# Mutating a nanobody against a MaoC-like protein

The target, a bacterial MaoC-like domain-containing protein: MKIGDEIPAICKTITQEKINRYADASGDYNPIHVDPEFAKNTMFKGTIGHGMMTLAYISEMMTNWLGSGWIYGGNMEVTFFAPTRPELSYAIKGKVVDKKEEAGKKVVECEIWCEDQDGNKVVAGKTSGQLLT

The starting nanobody and first reference, numbered sequentially rather than by an antibody scheme: EVQLVESGGGQVETGGSLRLSCQASGSLSSAYYAAWFRQRPGKEREFVATINIRDGSTTYGSSVKGRFTISRDNAKSTVYLQMNSLKPEDTAVYYCYALWRLRRSWGQGTQVTVSS

In silico complex, binder last:
Amino acid sequence: MKIGDEIPAICKTITQEKINRYADASGDYNPIHVDPEFAKNTMFKGTIGHGMMTLAYISEMMTNWLGSGWIYGGNMEVTFFAPTRPELSYAIKGKVVDKKEEAGKKVVECEIWCEDQDGNKVVAGKTSGQLLT
Amino acid sequence: EVQLVESGGGQVETGGSLRLSCQASGSLSSAYYAAWFRQRPGKEREFVATINIRDGSTTYGSSVKGRFTISRDNAKSTVYLQMNSLKPEDTAVYYCYALWRLRRSWGQGTQVTVSS
Repeated sequence: MKIGDEIPAICKTITQEKINRYADASGDYNPIHVDPEFAKNTMFKGTIGHGMMTLAYISEMMTNWLGSGWIYGGNMEVTFFAPTRPELSYAIKGKVVDKKEEAGKKVVECEIWCEDQDGNKVVAGKTSGQLLT
Repeated sequence: EVQLVESGGGQVETGGSLRLSCQASGSLSSAYYAAWFRQRPGKEREFVATINIRDGSTTYGSSVKGRFTISRDNAKSTVYLQMNSLKPEDTAVYYCYALWRLRRSWGQGTQVTVSS
């Protein structure tokens, strides 16, 4: 593993059904997410995905890639630039930007982001995790 | 099915105040959100205010912020809209809204008319 290595990307299609299932799982029923009739009369002109859904997808990518080193030792800091929208697809991506040793543990630092089909970032930030081998 | 009935509408002069009430036929404490919308003459229905029933947090449309206050009384199953410093452009039918998870209800609306 080297600086500049790309994390294996994942692609997620956001649907209203997935948003509603996330509302059921999280208890976050803000009508901006779950009620199209409400949401069309706001500045967003339609429902939007939960921000935490997008973070869950970033965590999924990191789990697929680092396993226990992410689960038990990972950190994430992100900035949201735009909401996700139903019936659109998003790519979850990242790359290694630093490697270091802290307290005898090998730590990898990554840039990560979520982008729409035009390449515009909706979320971006940094993760860190432990290399266990 | 939970029904919502608005009251408190009427005619008031510019600069006046009105308090709208919305009575739910069932328990409001089990709702997640309540809101007020309005439909001005010749316009589409627009968002006015929302309240999270559990934590009491509120959000307002920019044209009413600082003048209108949404509140609730869970014991009376009632949502309120206190409207102060009323303007002619606030003339509209005001609709109550409540959301129980994925199920919503709308009231029939109450007319507010602000004269100059």

All structures and binding effects here come from computation, not experiment.

## Round 1: Y to I at position 33, A to Y at position 35

Problem: In the binder's CDR1, Y33 rests against target Y29, N30 and P31, while A35 grazes target F38. What happens when the bulk moves?

Solution: The variant scores far below the reference, with no reliable placement. Lost ring packing or crowding near F38 could be responsible.

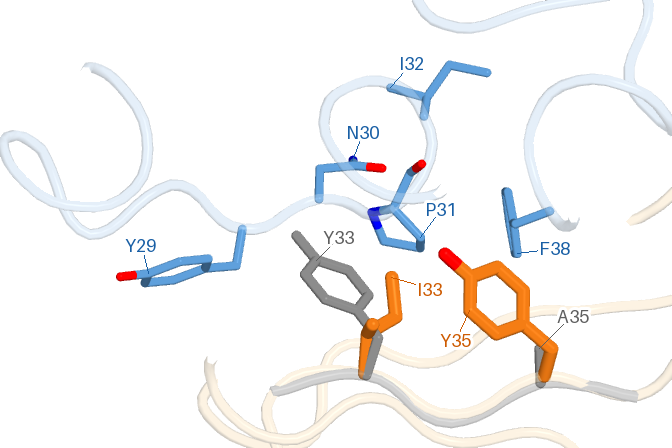
Mutations to I33 and Y35, overlaid on the reference pose near target P31 and F38, with old side chains gray, new ones orange and target residues blue. Here and below, any dashes link polar atoms that lie close in one sampled model; the text follows the consensus of the predictions, so the two can differ.

## Round 2: Y to S at position 33, I to S at position 53, R to N at position 104

Problem: Binder Y33 covers target P31, I53 in CDR2 has no lasting contact, and R104 in CDR3 forms salt bridges with target D35 and E37. Will small polar residues serve?

Solution: This is a much poorer predicted binder, with no dependable pose. Losing both a ring and salt bridges plausibly explains it.

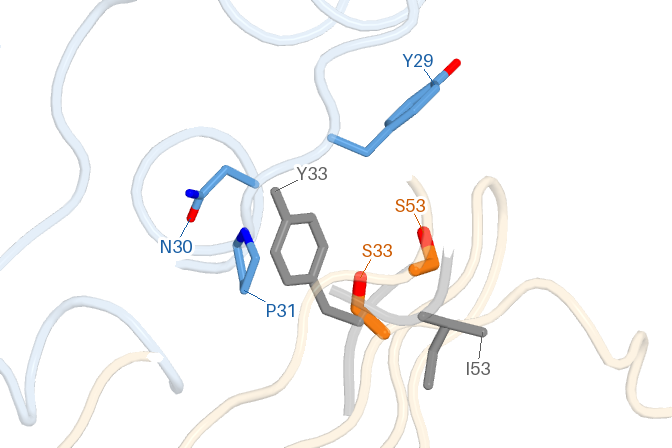
Mutations to S33 and S53, overlaid on the reference pose near target Y29, N30 and P31.

## Round 3: L to K at position 99

Problem: Binder L99, in CDR3, lies against target P31. How does lysine fare?

Solution: It is computed to be strongly unfavorable, and the pose is uncertain. In this setting, a charge may sit badly against the nonpolar proline.

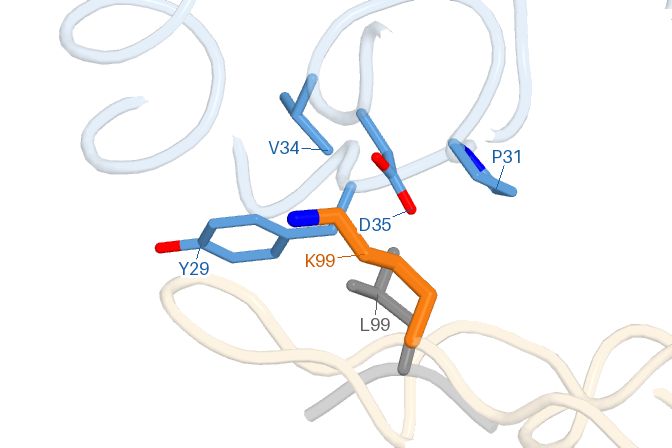
The mutation to K99, overlaid on the reference pose near target P31 and D35.

## Round 4: Y to V at position 32, L to K at position 102

Problem: Binder Y32 contacts target Y29, and L102 contacts target Y29 and V34. Can they be replaced?

Solution: The pair is expected to reduce affinity. No clear pose emerges, perhaps because nonpolar packing around Y29 is weakened.

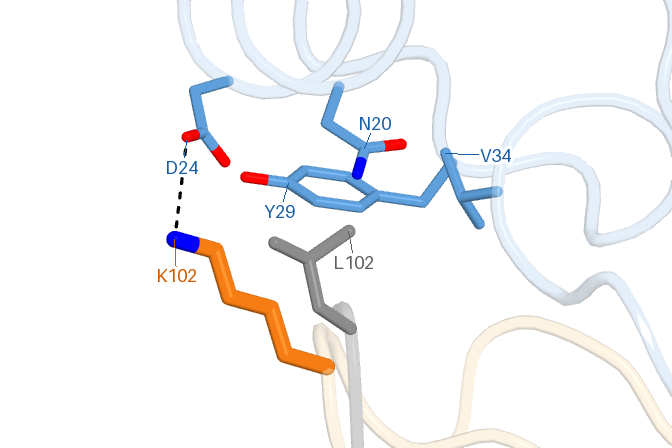
The mutation to K102, with target Y29 and V34.

## Round 5: Y to F at position 97, R to I at position 101, R to W at position 104

Problem: Binder Y97 touches target P31, D35 and F38, hydrogen bonding to D35. R101 meets target Y29, and R104 pairs with both target acids. Does a greasier CDR3 help?

Solution: It scores far below the reference, without a trustworthy pose. Removing two polar partners of D35 together may be costly.

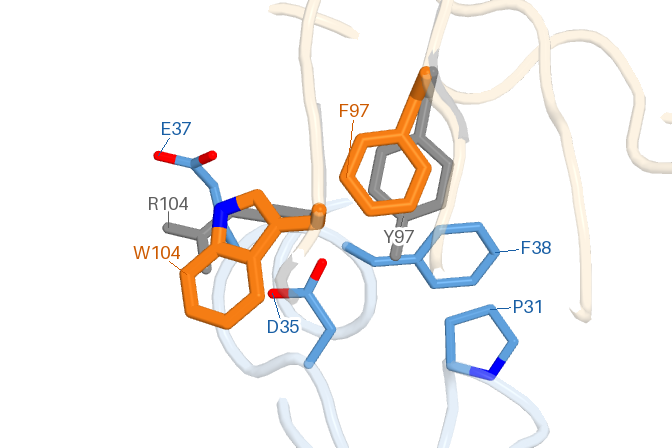
Mutations to F97 and W104, overlaid on the reference pose near target D35, E37 and F38.

## Round 6: L to I at position 99

Problem: Binder L99 touches target P31. Does its isomer behave alike?

Solution: Isoleucine is computed to be highly unfavorable, with placement unresolved. Its branching near the backbone may fit poorly, though the contacts cannot confirm this.

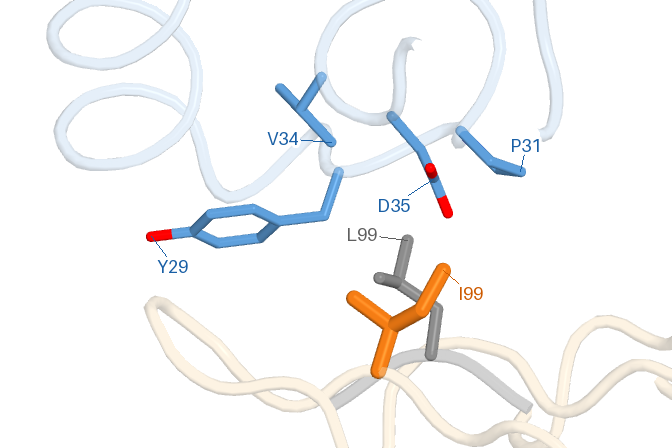
The mutation to I99, with target P31 and V34.

## Round 7: Y to G at position 97, R to P at position 101, L to F at position 102

Problem: Binder Y97 bonds to target D35, while R101 and L102 lean on target Y29. What follows from reshaping this loop?

Solution: Affinity is expected to fall sharply, and no firm pose is found. Glycine removes a ring and proline constrains the backbone, so either could disturb CDR3.

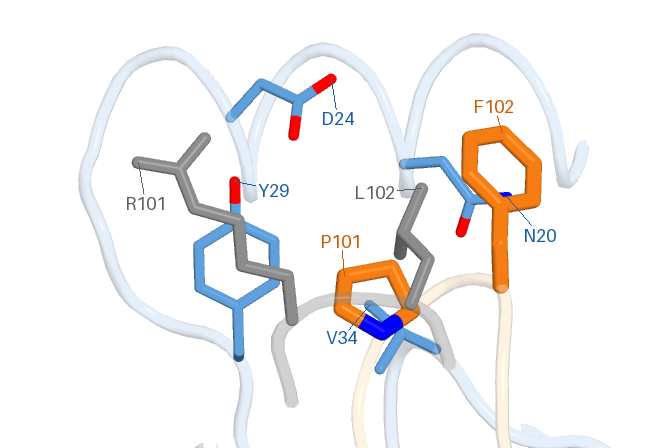
Mutations to P101 and F102, overlaid on the reference pose near target Y29 and V34.

## Round 8: Y to K at position 97, L to T at position 99, L to F at position 102

Problem: Binder Y97 and L99 share target P31, and L102 reaches target Y29 and V34. Is this trio an improvement?

Solution: It gives a poorer predicted binder of uncertain placement. Lysine could pair with target D35, but that may not repay the lost packing.

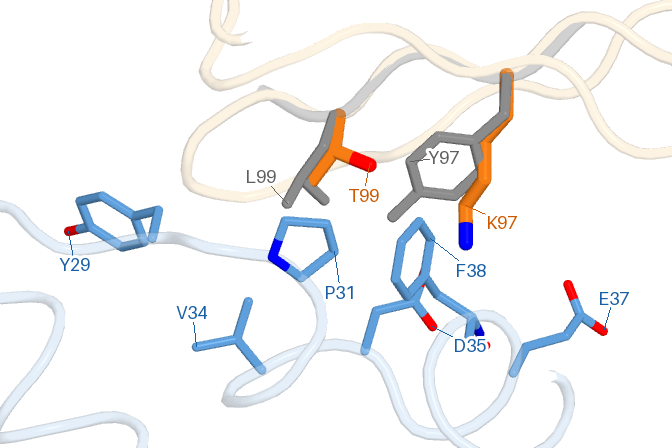
Mutations to K97 and T99, overlaid on the reference pose near target P31, D35 and F38.

## Round 9: R to H at position 104

Problem: Binder R104 bridges target D35 and E37. Can histidine stand in?

Solution: The variant scores far lower and lacks a credible pose. Shorter and mostly neutral, histidine probably cannot keep the salt bridges this arrangement uses.

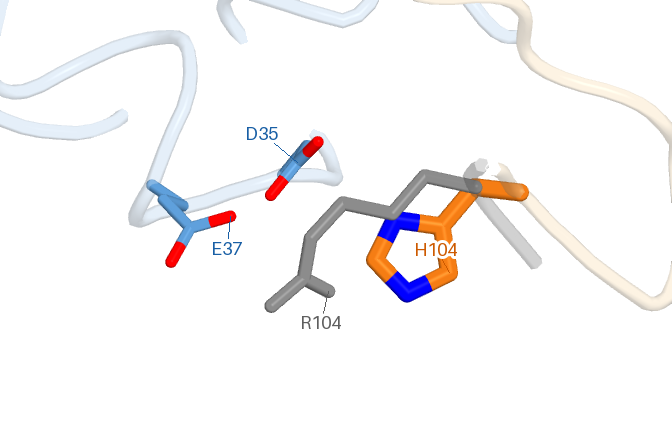
The mutation to H104, overlaid on the reference pose near target D35 and E37.

## Round 10: Y to R at position 32, R to E at position 104

Problem: Binder Y32 touches target Y29, and R104 faces target D35 and E37. What does rearranging charge do?

Solution: It is computed to be very unfavorable, leaving the pose in doubt. Repulsion between E104 and the target's acids is a likely contributor.

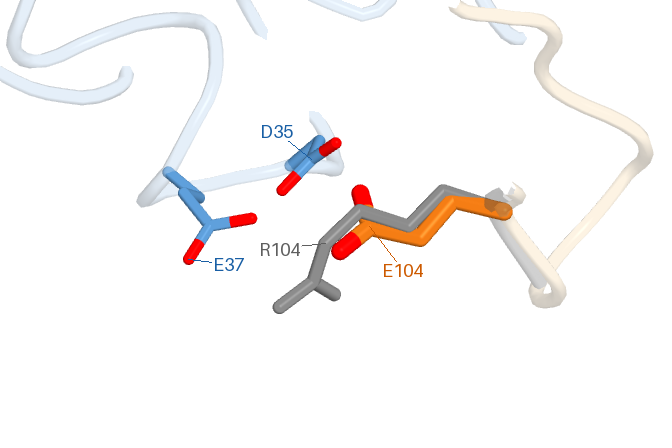
The mutation to E104, overlaid on the reference pose near target D35 and E37.

## Round 11: T to V at position 50

Problem: Binder T50, in CDR2, has no consistent target contact. Does trading its hydroxyl for a methyl matter?

Solution: The mutation is expected to enhance affinity, and this variant becomes the reference. V50 now meets target F38, whose ring plausibly suits a nonpolar neighbor.

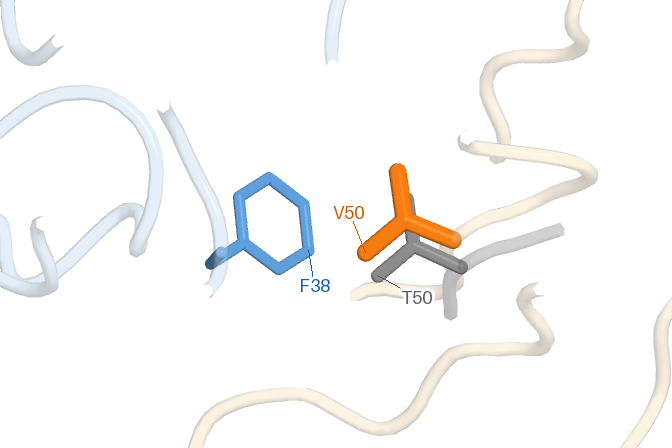
The mutation to V50, with target F38.

## Round 12: L to K at position 99, R to S at position 104

Problem: Binder L99 touches target P31, while R104 contacts target E37 and forms a salt bridge with D35. How does relocating the positive charge fare?

Solution: The pair scores above the reference and is carried forward. The pose shifts: K99 lies against target D35, and S104 only brushes E37. Binder Y32 and Y33 leave target Y29, Y33 exchanges N30 for a hydrogen bond to D35, and binder E44 gains a salt bridge with target K45.

K99 alone was unfavorable in round 3, so context matters. Removing R104 may free room beside D35, although V50 is also new since then.

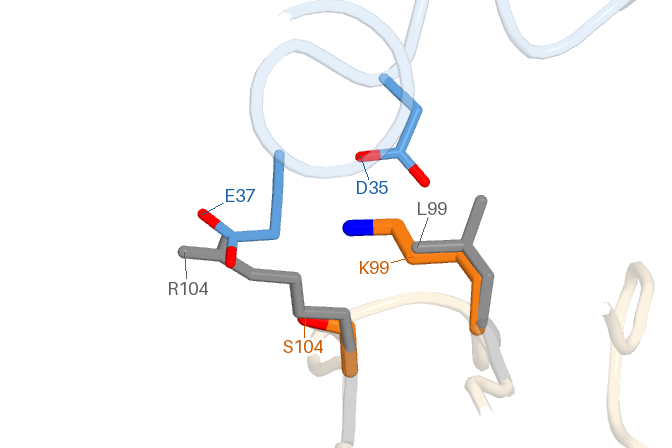
Mutations to K99 and S104 near target D35 and E37, with the old binder overlaid on the new pose.

## Round 13: Y to M at position 32, Y to H at position 33, T to I at position 59

Problem: Binder Y33 touches target P31 and bonds to D35, whereas Y32 and CDR2's T59 make no persistent contact. What do these mutations bring?

Solution: They yield a better predicted binder, the new reference. H33 keeps tyrosine's contacts, M32 stays unengaged, and I59 reaches target N30. Binder V50 adds packing with P31, and Y97 with D35. Closer packing may explain the gain, but no mutation is isolated.

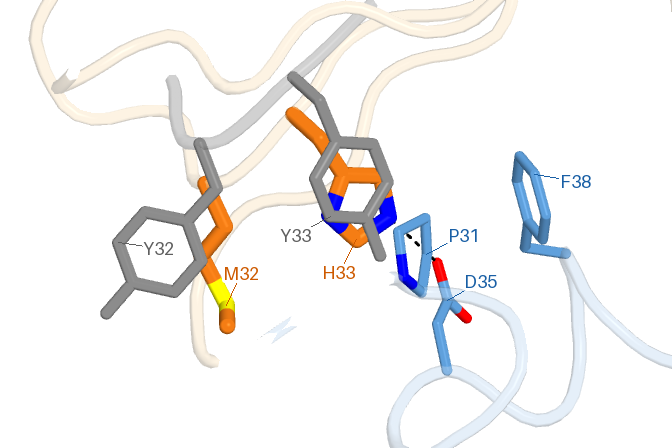
Mutations to M32 and H33, with target P31, D35 and F38.

## Round 14: H to K at position 33

Problem: Binder H33 sits against target P31 and bonds to D35. Would a full positive charge suit that acid?

Solution: Lysine scores far below the reference, with no settled pose. The position seems to need a ring's shape as well as a hydrogen bond donor.

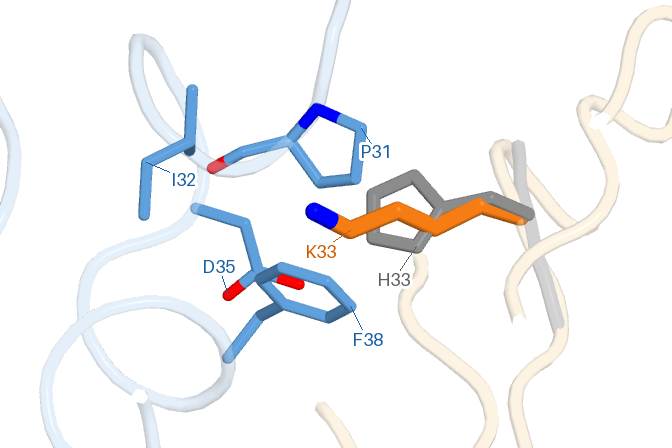
The mutation to K33, overlaid on the reference pose near target P31 and D35.

## Round 15: M to H at position 32, V to T at position 50

Problem: Binder M32 is unengaged, and V50 touches target P31 and F38. What does added polarity do?

Solution: The variant scores about level, so the reference stays. H32 remains unengaged, T50 keeps both contacts, and binder R45 meets target N41. In this pose, threonine's similar shape may suffice.

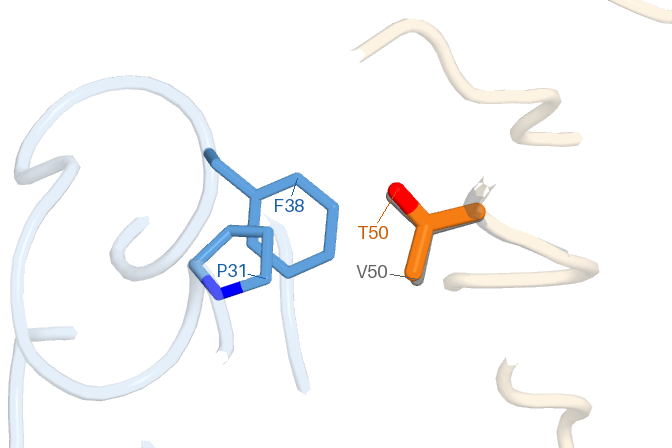
The mutation to T50, with target P31 and F38.

## Round 16: V to G at position 50, S to D at position 104

Problem: Binder V50 contacts target P31 and F38, and S104 skims target E37. Are these mutations tolerated?

Solution: They are expected to reduce affinity greatly, and placement becomes unreliable. Glycine may leave a gap, while aspartate may repel E37.

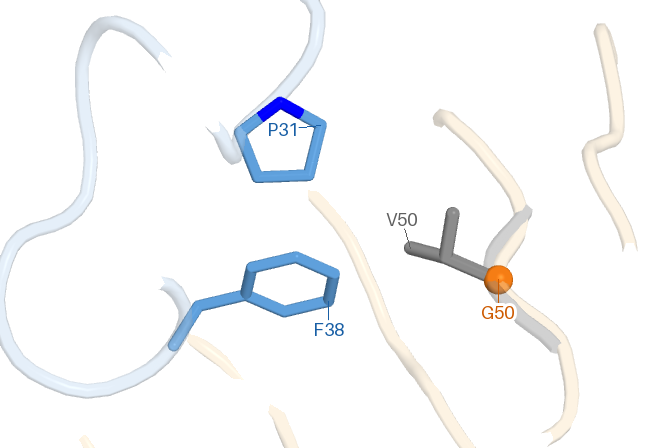
The mutation to G50, overlaid on the reference pose near target P31 and F38.

## Round 17: H to W at position 33, K to H at position 99

Problem: Binder H33 and K99 both contact target D35, and H33 also touches P31. How do different rings fare here?

Solution: The result is a far poorer predicted binder. W33 meets target N30 and P31, while H99 touches P31 and hydrogen bonds to the backbone of target Y29. Both leave D35, binder E44 loses its salt bridge, and V50 loses P31. These losses probably outweigh the new contacts.

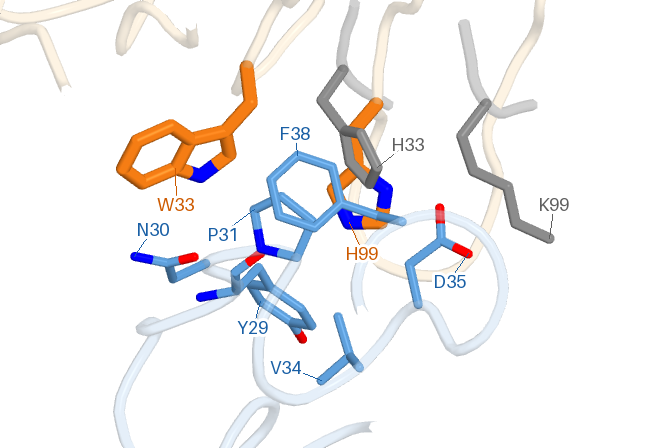
Mutations to W33 and H99, with target Y29, N30, P31 and D35.

## The final design

The best design, from round 13, scores far above the start, with moderate confidence in its predicted interface: EVQLVESGGGQVETGGSLRLSCQASGSLSSAMHAAWFRQRPGKEREFVAVINIRDGSTIYGSSVKGRFTISRDNAKSTVYLQMNSLKPEDTAVYYCYAKWRLRSSWGQGTQVTVSS

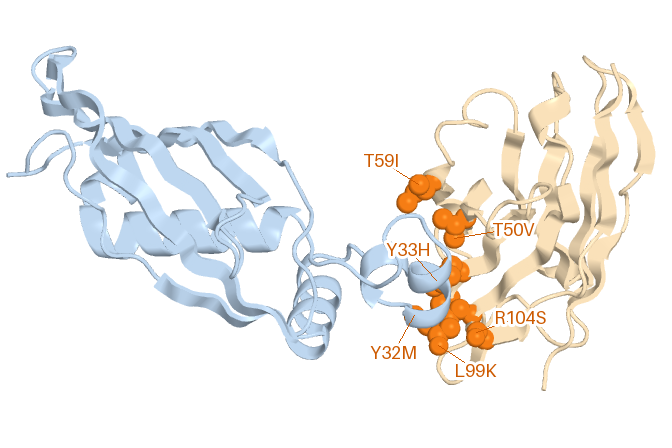
The final complex, with the target pale blue, the binder pale orange and side chains that differ from the start as orange spheres.

## What this target wants

The predictions favor nonpolar packing around target P31 and F38. Binder A35, F37, F47, V50 and Y97 surround F38, and position 50 suits a small branched side chain. Nearby, I59 covers target N30.

Target D35 is best served by rings that donate hydrogen bonds, binder H33 and Y97, with K99 alongside. In the framework, binder W106 hydrogen bonds to target E37, and E44 pairs with target K45.

The predictions discourage lysine at binder position 33 and, from combined mutations only, acids at 104, glycine at 50 and replacing Y97. Positions 99 and 104 are best judged together, since lysine at 99 is favored only in designs that also carry S104.